Researcher: The target is a STAS/SEC14 domain-containing protein from Oceanicaulis: MPEIGVLRYNITGLETNAETEPGLVNICRRLEAEPQWTGVLFDHSQSQISYTLAEFSERVDYAIKHFPRRVKIAYVFNPQTFVVSARASKLLSSSGIQAQAFPNAKDALDYLVSTENWVRRA

The starting antibody Fv has a heavy chain (HC) and a light chain (LC), each numbered sequentially: VH: EVQLVQSGAEVKKPGSSVKVSCKASGYTFTNDYIHWVRQAPGQGLEWIGEINPENGNTNYNQKFKDRATLTVDKSTSTAYMELSSLRSEDTAVYYCARWYVDEEEMKLRIIWGQGTLVTVSS VL: DIQMTQSPSSVSASVGDRVTITCKASQGILDFVAWYQQKPGKSPKLLIYASDNRQSGVPSRFSDSGSGTDFTLTISSLQPEDFATYFCQQLFNAPRTFGGGTKVEIK

The two are predicted to dock like this:
């Protein structure tokens, strides 16, 4: 979605660490190299989780360390990925990264293209 | 009003199969996962599996993987759980449940069917 | 698969008592746990999930705590309507296993 500065990743099926961790590393490198990207959309509405909690924690820690603060992150969830997506967005937000979870892609995209200042919620 | 109405009680012989129905109303059937849970008399809850009605994707508890089949009929908004090679220990109340996210509060919600007693006896 | 071990299997208590129910996961799940109440002949009811996401209509006397592998549901002052069986469930991934249950009975 280059015309709005959003990188979109549609994740389907069973999410394994072997398939998703290399993708996260490549996304972070691309964001560093290409400053035109101001948003990333992770669409988990058609997937389910098979990675471990330790692997989840490593992914969040990597994002906290490497994601540029200029970039907003949006997760799109389904009822099965909701709890994990909500937790990931909260952990990122608590670390100063603009992140939020949404039930559909439309609301996620609206968030990512918004110019309004991020407001931390308690 | 959202409702999940299950088929009536069944008495089955060992070695046979049972197919329990769960008819949904009051919401868009394909939006939310349907879970199946059972409870033997005087016992705890046991998760059987889940199905995404939109695409038919399933997850099973490995204990039931070889004997349980979850399906949906989108045209009638009905979910089905079939359990084959029945044994006396399969005597239980079988529940379906709609697992969804309340978008106003961003909270997980669950709506349960009334339960279906399946009795397996010689 | 993640196993959930719940204790005690039953509790005898009086109205006004503080009741604590514990659940242990076989591996770390952060606070991805749900708590259910079930009365005889009825479907289970979700009370709380994932650190104080209390369902509408659930009284504030119900609270949960814990992270990692050890979780508790606390009823701070037991009421007559709270005599029921309680279950935990892990919410991280499939299979979404339940604990064995805790029956709270009148003393």

Modeller: Every structure and outcome here is computed rather than measured, with each effect resting on how a prediction model rates the interface.

Researcher: The first round puts aspartate in place of HC Glu54 and leucine in place of LC Arg96. What happens?

Modeller: The pair is predicted to be deleterious. HC Glu54 only grazes target Gln46, while LC Arg96 lies against target Gln80. The variant cannot be placed reliably, so its contacts are unknown. Leucine may be a poor partner for the polar glutamine, but either substitution could be responsible. The starting design remains the baseline.

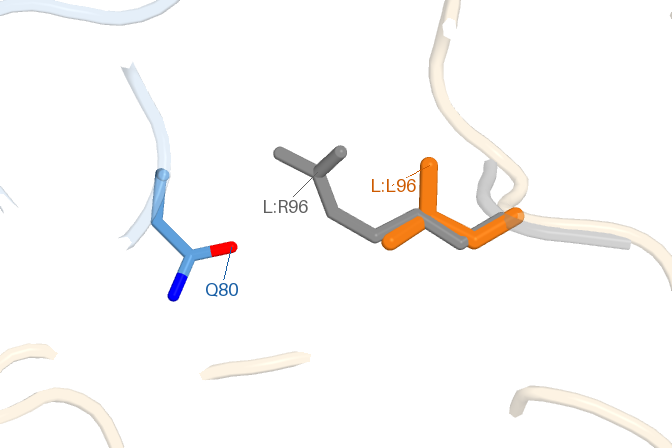
Leucine in place of LC Arg96 near target Gln80, overlaid on the earlier pose, with the old side chain gray, the new one orange and the target blue. Here and below, any dashes link polar atoms that lie close in one sampled model; the text goes by what most predictions agree on, which may be fewer bonds.

Researcher: What about tyrosine in place of HC Leu108?

Modeller: Computed binding goes down. The leucine lightly touches target Pro79 and Phe82, and with tyrosine no dependable pose emerges. Perhaps the larger, more polar ring fits badly beside this nonpolar patch.

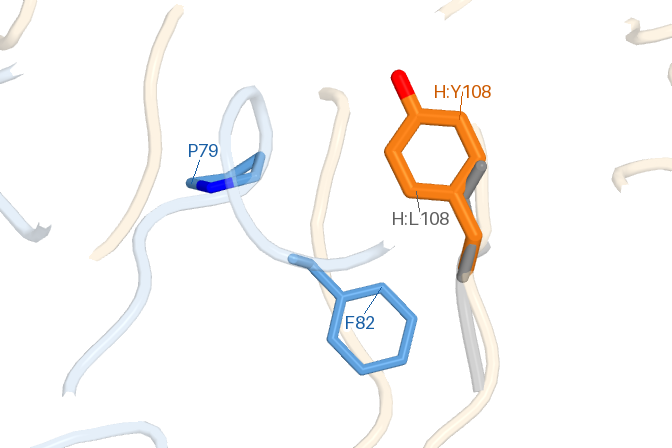
Tyrosine in place of HC Leu108, with target Pro79 and Phe82.

Researcher: And leucine in place of both HC Trp99 and LC Arg96?

Modeller: That is a predicted loss. In the baseline, the tryptophan brushes target Pro79 and Gln80, and the arginine rests on that same glutamine. Shortening both might leave it poorly supported, though the variant's placement is too uncertain to tell.

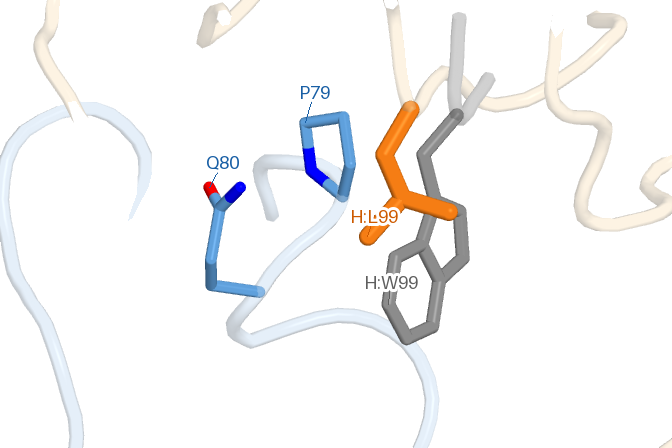
Leucine in place of HC Trp99, with target Pro79 and Gln80.

Researcher: Next comes proline in place of LC Gly28, with glutamine in place of LC Leu30.

Modeller: Together they are predicted to be deleterious. LC Gly28 just reaches target Leu53, and LC Leu30 sits against target Leu53 and Phe56. The new contacts are uncertain. Glutamine could spoil a hydrophobic match, or proline could distort the first LC binding loop.

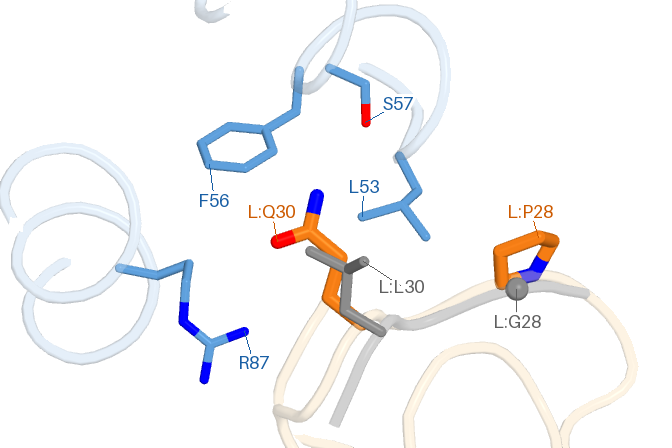
Glutamine in place of LC Leu30 and proline in place of LC Gly28, overlaid on the earlier pose near target Leu53, Phe56 and Arg87.

Researcher: How does serine in place of HC Tyr33 fare, alongside tyrosine in place of LC Ala94?

Modeller: It brings a large predicted gain. LC Ala94, in the third LC loop, has no stable contact, whereas the tyrosine lies against target Leu14, Gln48 and Ile49 and makes a backbone hydrogen bond to target Ser50. HC Ser33 keeps the old contact with target Gln80 but gives up target Asn78. HC Glu50 also takes over from HC His35 in hydrogen bonding to that glutamine. The added aromatic surface is a plausible cause, though the serine may contribute too. Both substitutions enter the baseline.

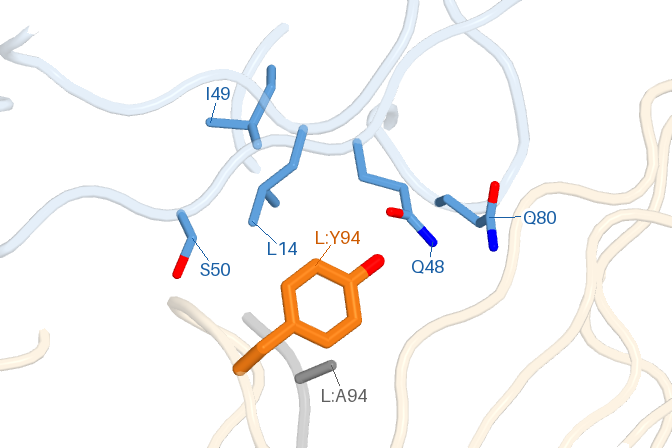
Tyrosine in place of LC Ala94, with target Leu14, Gln48, Ile49 and Ser50.

Researcher: On that baseline, what does leucine in place of HC Trp99 do alone?

Modeller: Computed binding falls, so tryptophan stays. Leucine actually makes fuller contact with target Pro79, which the tryptophan only skims, so the contacts do not explain the result. The large ring may help shape the third HC loop.

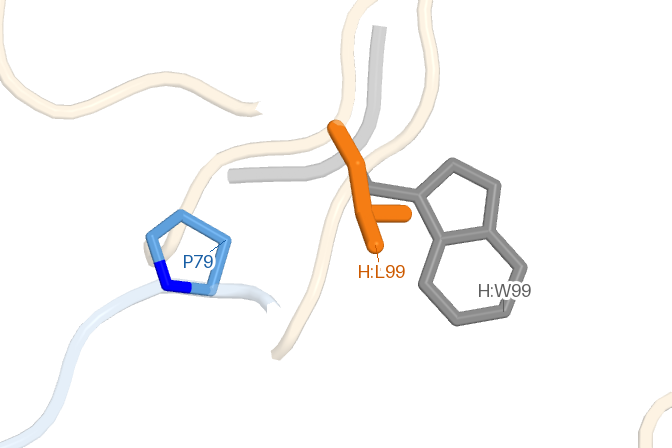
Leucine in place of HC Trp99, beside target Pro79.

Researcher: And lysine in place of HC Ser33?

Modeller: It is predicted to be strongly deleterious. Serine sits against target Gln80, and with lysine the complex has no trustworthy arrangement. I infer that a long, charged side chain is hard to accommodate here.

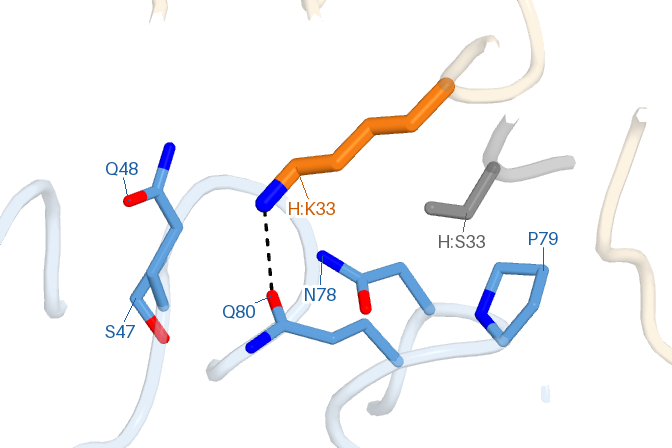
Lysine in place of HC Ser33, with target Gln48, Asn78, Pro79 and Gln80.

Researcher: What follows from glycine in place of LC Asp31?

Modeller: A large predicted loss follows. The aspartate forms a salt bridge with target Arg87, which glycine cannot do, and the variant has no reliable pose. The charge pair probably matters, although glycine might also loosen the loop.

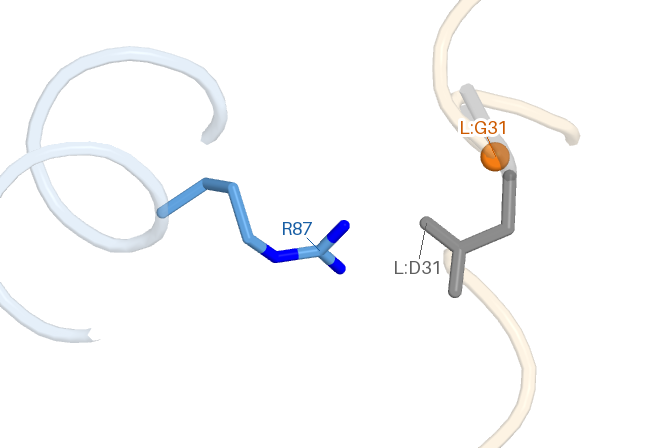
Glycine in place of LC Asp31, overlaid on the earlier pose beside target Arg87.

Researcher: This round has threonine in place of HC Ile110 and histidine in place of LC Asn93.

Modeller: Computed binding drops sharply. HC Ile110 has no lasting target contact, but LC Asn93 touches target Ser50 and hydrogen bonds to the backbone of target Tyr51. The variant's contacts cannot be assigned. Histidine may miss that bond's geometry, or threonine may weaken the antibody's internal packing.

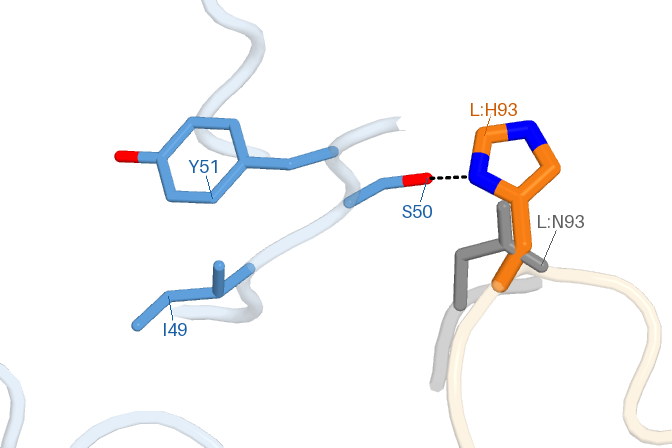
Histidine in place of LC Asn93, with target Ile49, Ser50 and Tyr51.

Researcher: What about alanine in place of LC Phe32?

Modeller: That is predicted to be beneficial, and it joins the baseline. Phenylalanine lies against target Val83, Val84 and Arg87, whereas alanine only grazes target Val83. Meanwhile, LC Leu30 reaches target Arg87, and HC Met106 shifts from target Phe77 to Pro103. Removing the ring may let neighbouring residues settle better against this helix, despite the smaller direct contact.

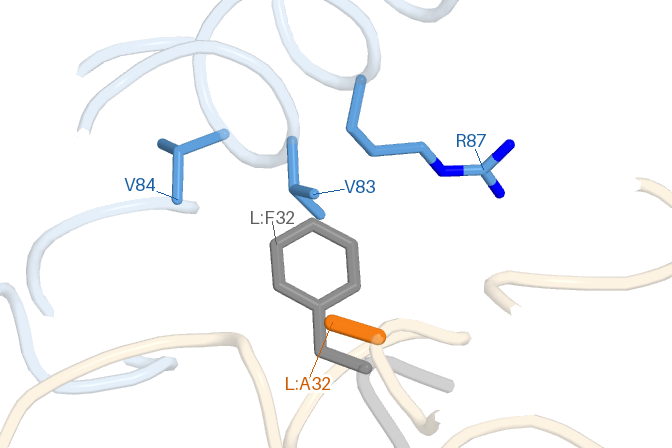
Alanine in place of LC Phe32, with target Val83, Val84 and Arg87.

Researcher: Now lysine in place of HC Ser33 is combined with histidine in place of LC Asn93.

Modeller: The predicted loss is large, and neither is kept. Lysine hardly reaches target Gln80, where serine sits closely. Histidine still touches target Ser50, but bonds to that residue's backbone instead of the backbone of target Tyr51. Hydrogen bonds from HC Glu50 to target Gln80 and HC Asn55 to target Gln46 also vanish, though HC His35 regains its bond. Lysine is a likely contributor, given its earlier effect alone, while histidine's share is unresolved.

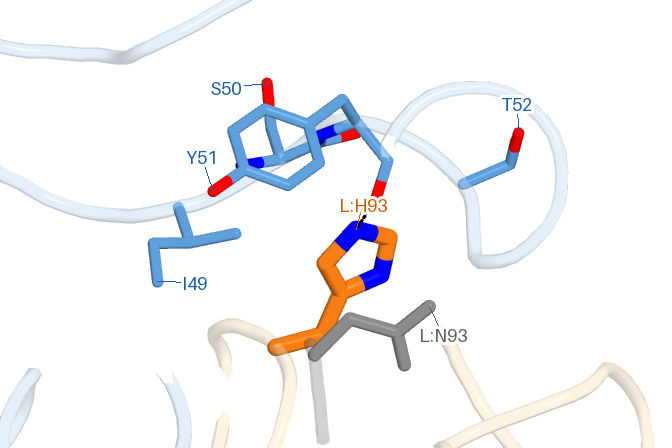
Histidine in place of LC Asn93, with target Ile49, Ser50, Tyr51 and Thr52.

Researcher: What comes of lysine in place of HC Arg109 and glutamine in place of LC Pro95?

Modeller: Computed binding goes up, and both carry forward. Neither position has a steady target contact before or after, so the effect is presumably indirect, perhaps through loop shape. HC Asn59 gains contact with target Leu14 and a hydrogen bond to target Gln48, and HC Val101 meets target Pro79. The HC Glu50 and Asn55 hydrogen bonds disappear here too, which suggests they are dispensable.

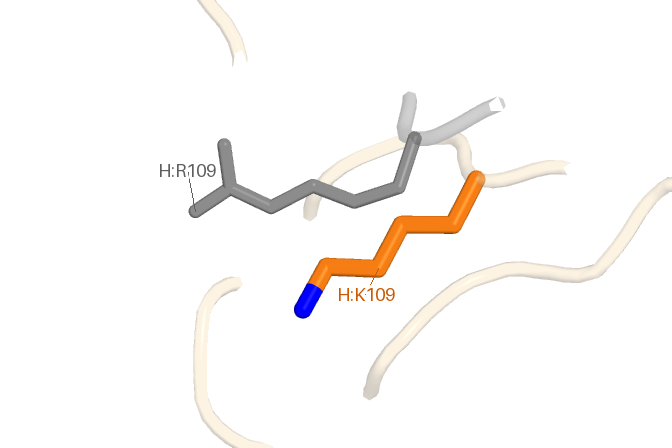
Lysine in place of HC Arg109, with no target residue near enough to draw.

Researcher: And glycine in place of HC Asp32, with asparagine in place of LC Tyr94?

Modeller: They are predicted to be strongly deleterious. HC position 32 skims target Pro79 either way. LC Asn94 keeps the backbone-to-backbone hydrogen bond with target Ile49 and rests against it, but lacks the tyrosine's contacts with target Leu14, Gln48 and Ser50. HC Asn59 also loses target Leu14. Reduced coverage of these loops could explain the result, though glycine may share the blame.

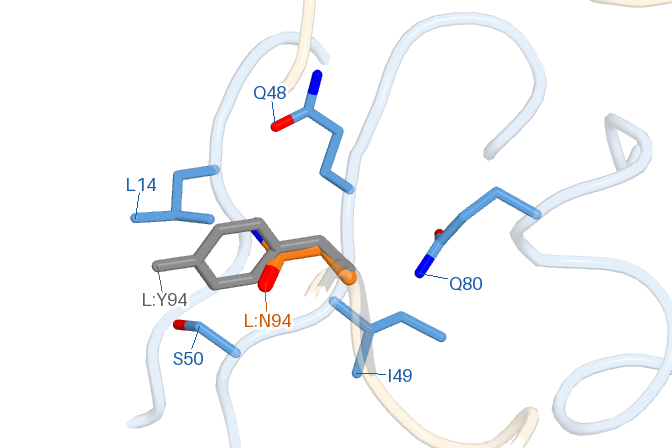
Asparagine in place of LC Tyr94, with target Leu14, Gln48, Ile49 and Ser50.

Researcher: How about alanine in place of HC Leu108 and aspartate in place of LC Gly28?

Modeller: Computed binding falls steeply. In this baseline HC Leu108 nestles against target Pro79 and Phe82, while alanine scarcely reaches the proline. Aspartate makes more contact with target Leu53 than glycine does, but sets a charge against a nonpolar side chain. HC Val101 also loses target Phe82, and LC Leu30 loses target Phe56. Either substitution could be eroding hydrophobic packing.

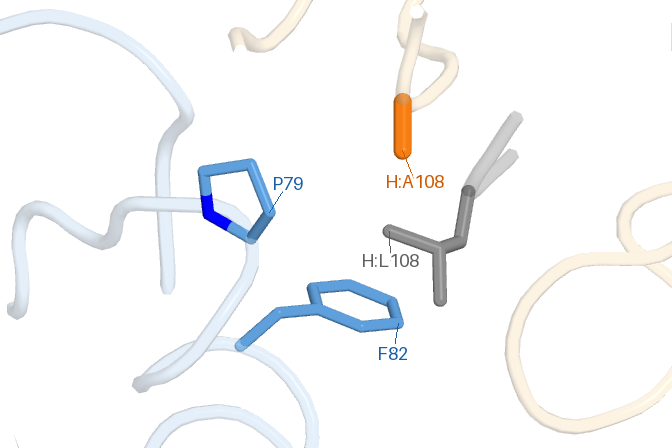
Alanine in place of HC Leu108, with target Pro79 and Phe82.

Researcher: What happens with leucine in place of HC Val101 and phenylalanine in place of LC Tyr94?

Modeller: There is a large predicted loss. Leucine keeps target Phe77 and Phe82 but loses Pro79, and LC Tyr49 leaves target Val83. Phenylalanine retains all the tyrosine's contacts. Such modest shifts do not readily explain the size of the effect. Valine's compact branching, tyrosine's hydroxyl or both may matter.

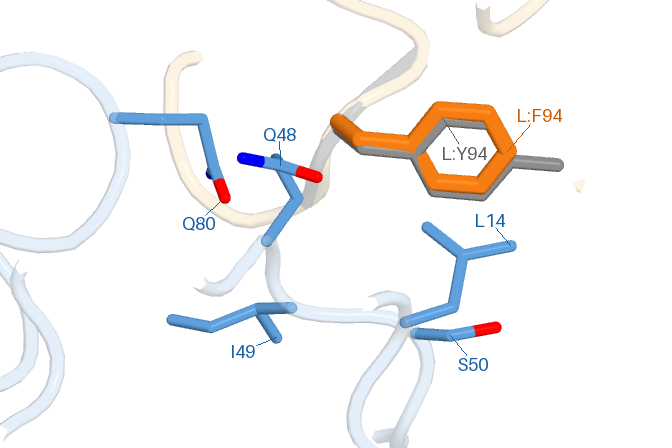
Phenylalanine in place of LC Tyr94, with target Leu14, Gln48, Ile49 and Ser50.

Researcher: And glycine in place of LC Ala32, with asparagine in place of LC Arg96?

Modeller: The combination is predicted to be deleterious. In the baseline, LC Ala32 now rests on target Val83 and LC Arg96 on target Gln80. Each shorter replacement only brushes its partner, and HC Val101 and Leu108 both lose target Phe82. The pair may simply trim away too much.

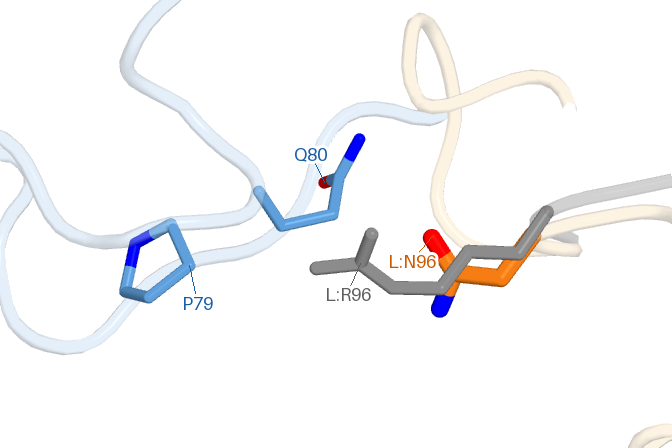
Asparagine in place of LC Arg96, with target Pro79 and Gln80.

Researcher: Which design is best overall?

Modeller: It carries HC Ser33 and Lys109 with LC Ala32, Tyr94 and Gln95. Its predicted binding is far better than the starting design's, and its interface is modelled with confidence.

Its sequence is: VH: EVQLVQSGAEVKKPGSSVKVSCKASGYTFTNDSIHWVRQAPGQGLEWIGEINPENGNTNYNQKFKDRATLTVDKSTSTAYMELSSLRSEDTAVYYCARWYVDEEEMKLKIIWGQGTLVTVSS VL: DIQMTQSPSSVSASVGDRVTITCKASQGILDAVAWYQQKPGKSPKLLIYASDNRQSGVPSRFSDSGSGTDFTLTISSLQPEDFATYFCQQLFNYQRTFGGGTKVEIK

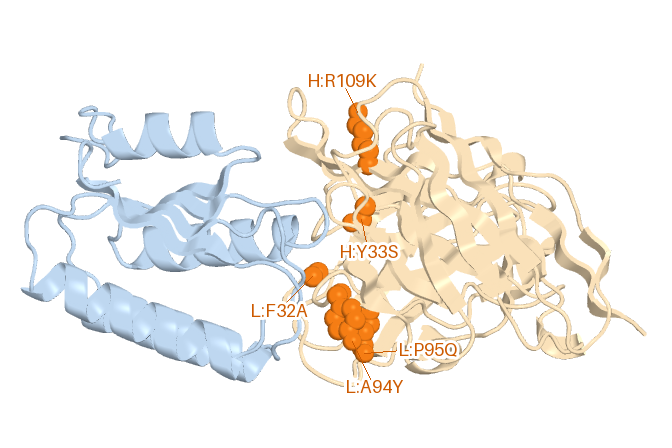
The whole final complex, with the target pale blue, the binder pale orange and the side chains that differ from the start as orange spheres.

Researcher: So what does this target want from a binder?

Modeller: The predictions favor well-fitted hydrophobic side chains on its nonpolar patches. HC Val101, Met106 and Leu108 together cover target Phe77, Pro79, Phe82 and Pro103, while LC Leu30 and Phe92 meet the region around target Leu53. Tyrosine is favored at LC 94, spanning target Leu14, Gln48 and Ser50, although it is never changed alone.

Among polar partners, they favor an acidic residue at LC 31, the original partner of target Arg87, along with LC Asn93 and Arg96 near target Gln80. HC Asn52 and Asn59 supply hydrogen bonds to target Gln46 and Gln48. Small residues suit other sites, namely alanine at LC 32 and serine at HC 33.

The clearest things to avoid are lysine at HC 33, glycine at LC 31, leucine at HC 99 and tyrosine at HC 108. Paired substitutions also caution against polar side chains facing target Leu53, histidine at LC 93, and shortening HC Leu108, LC Tyr94 or LC Arg96.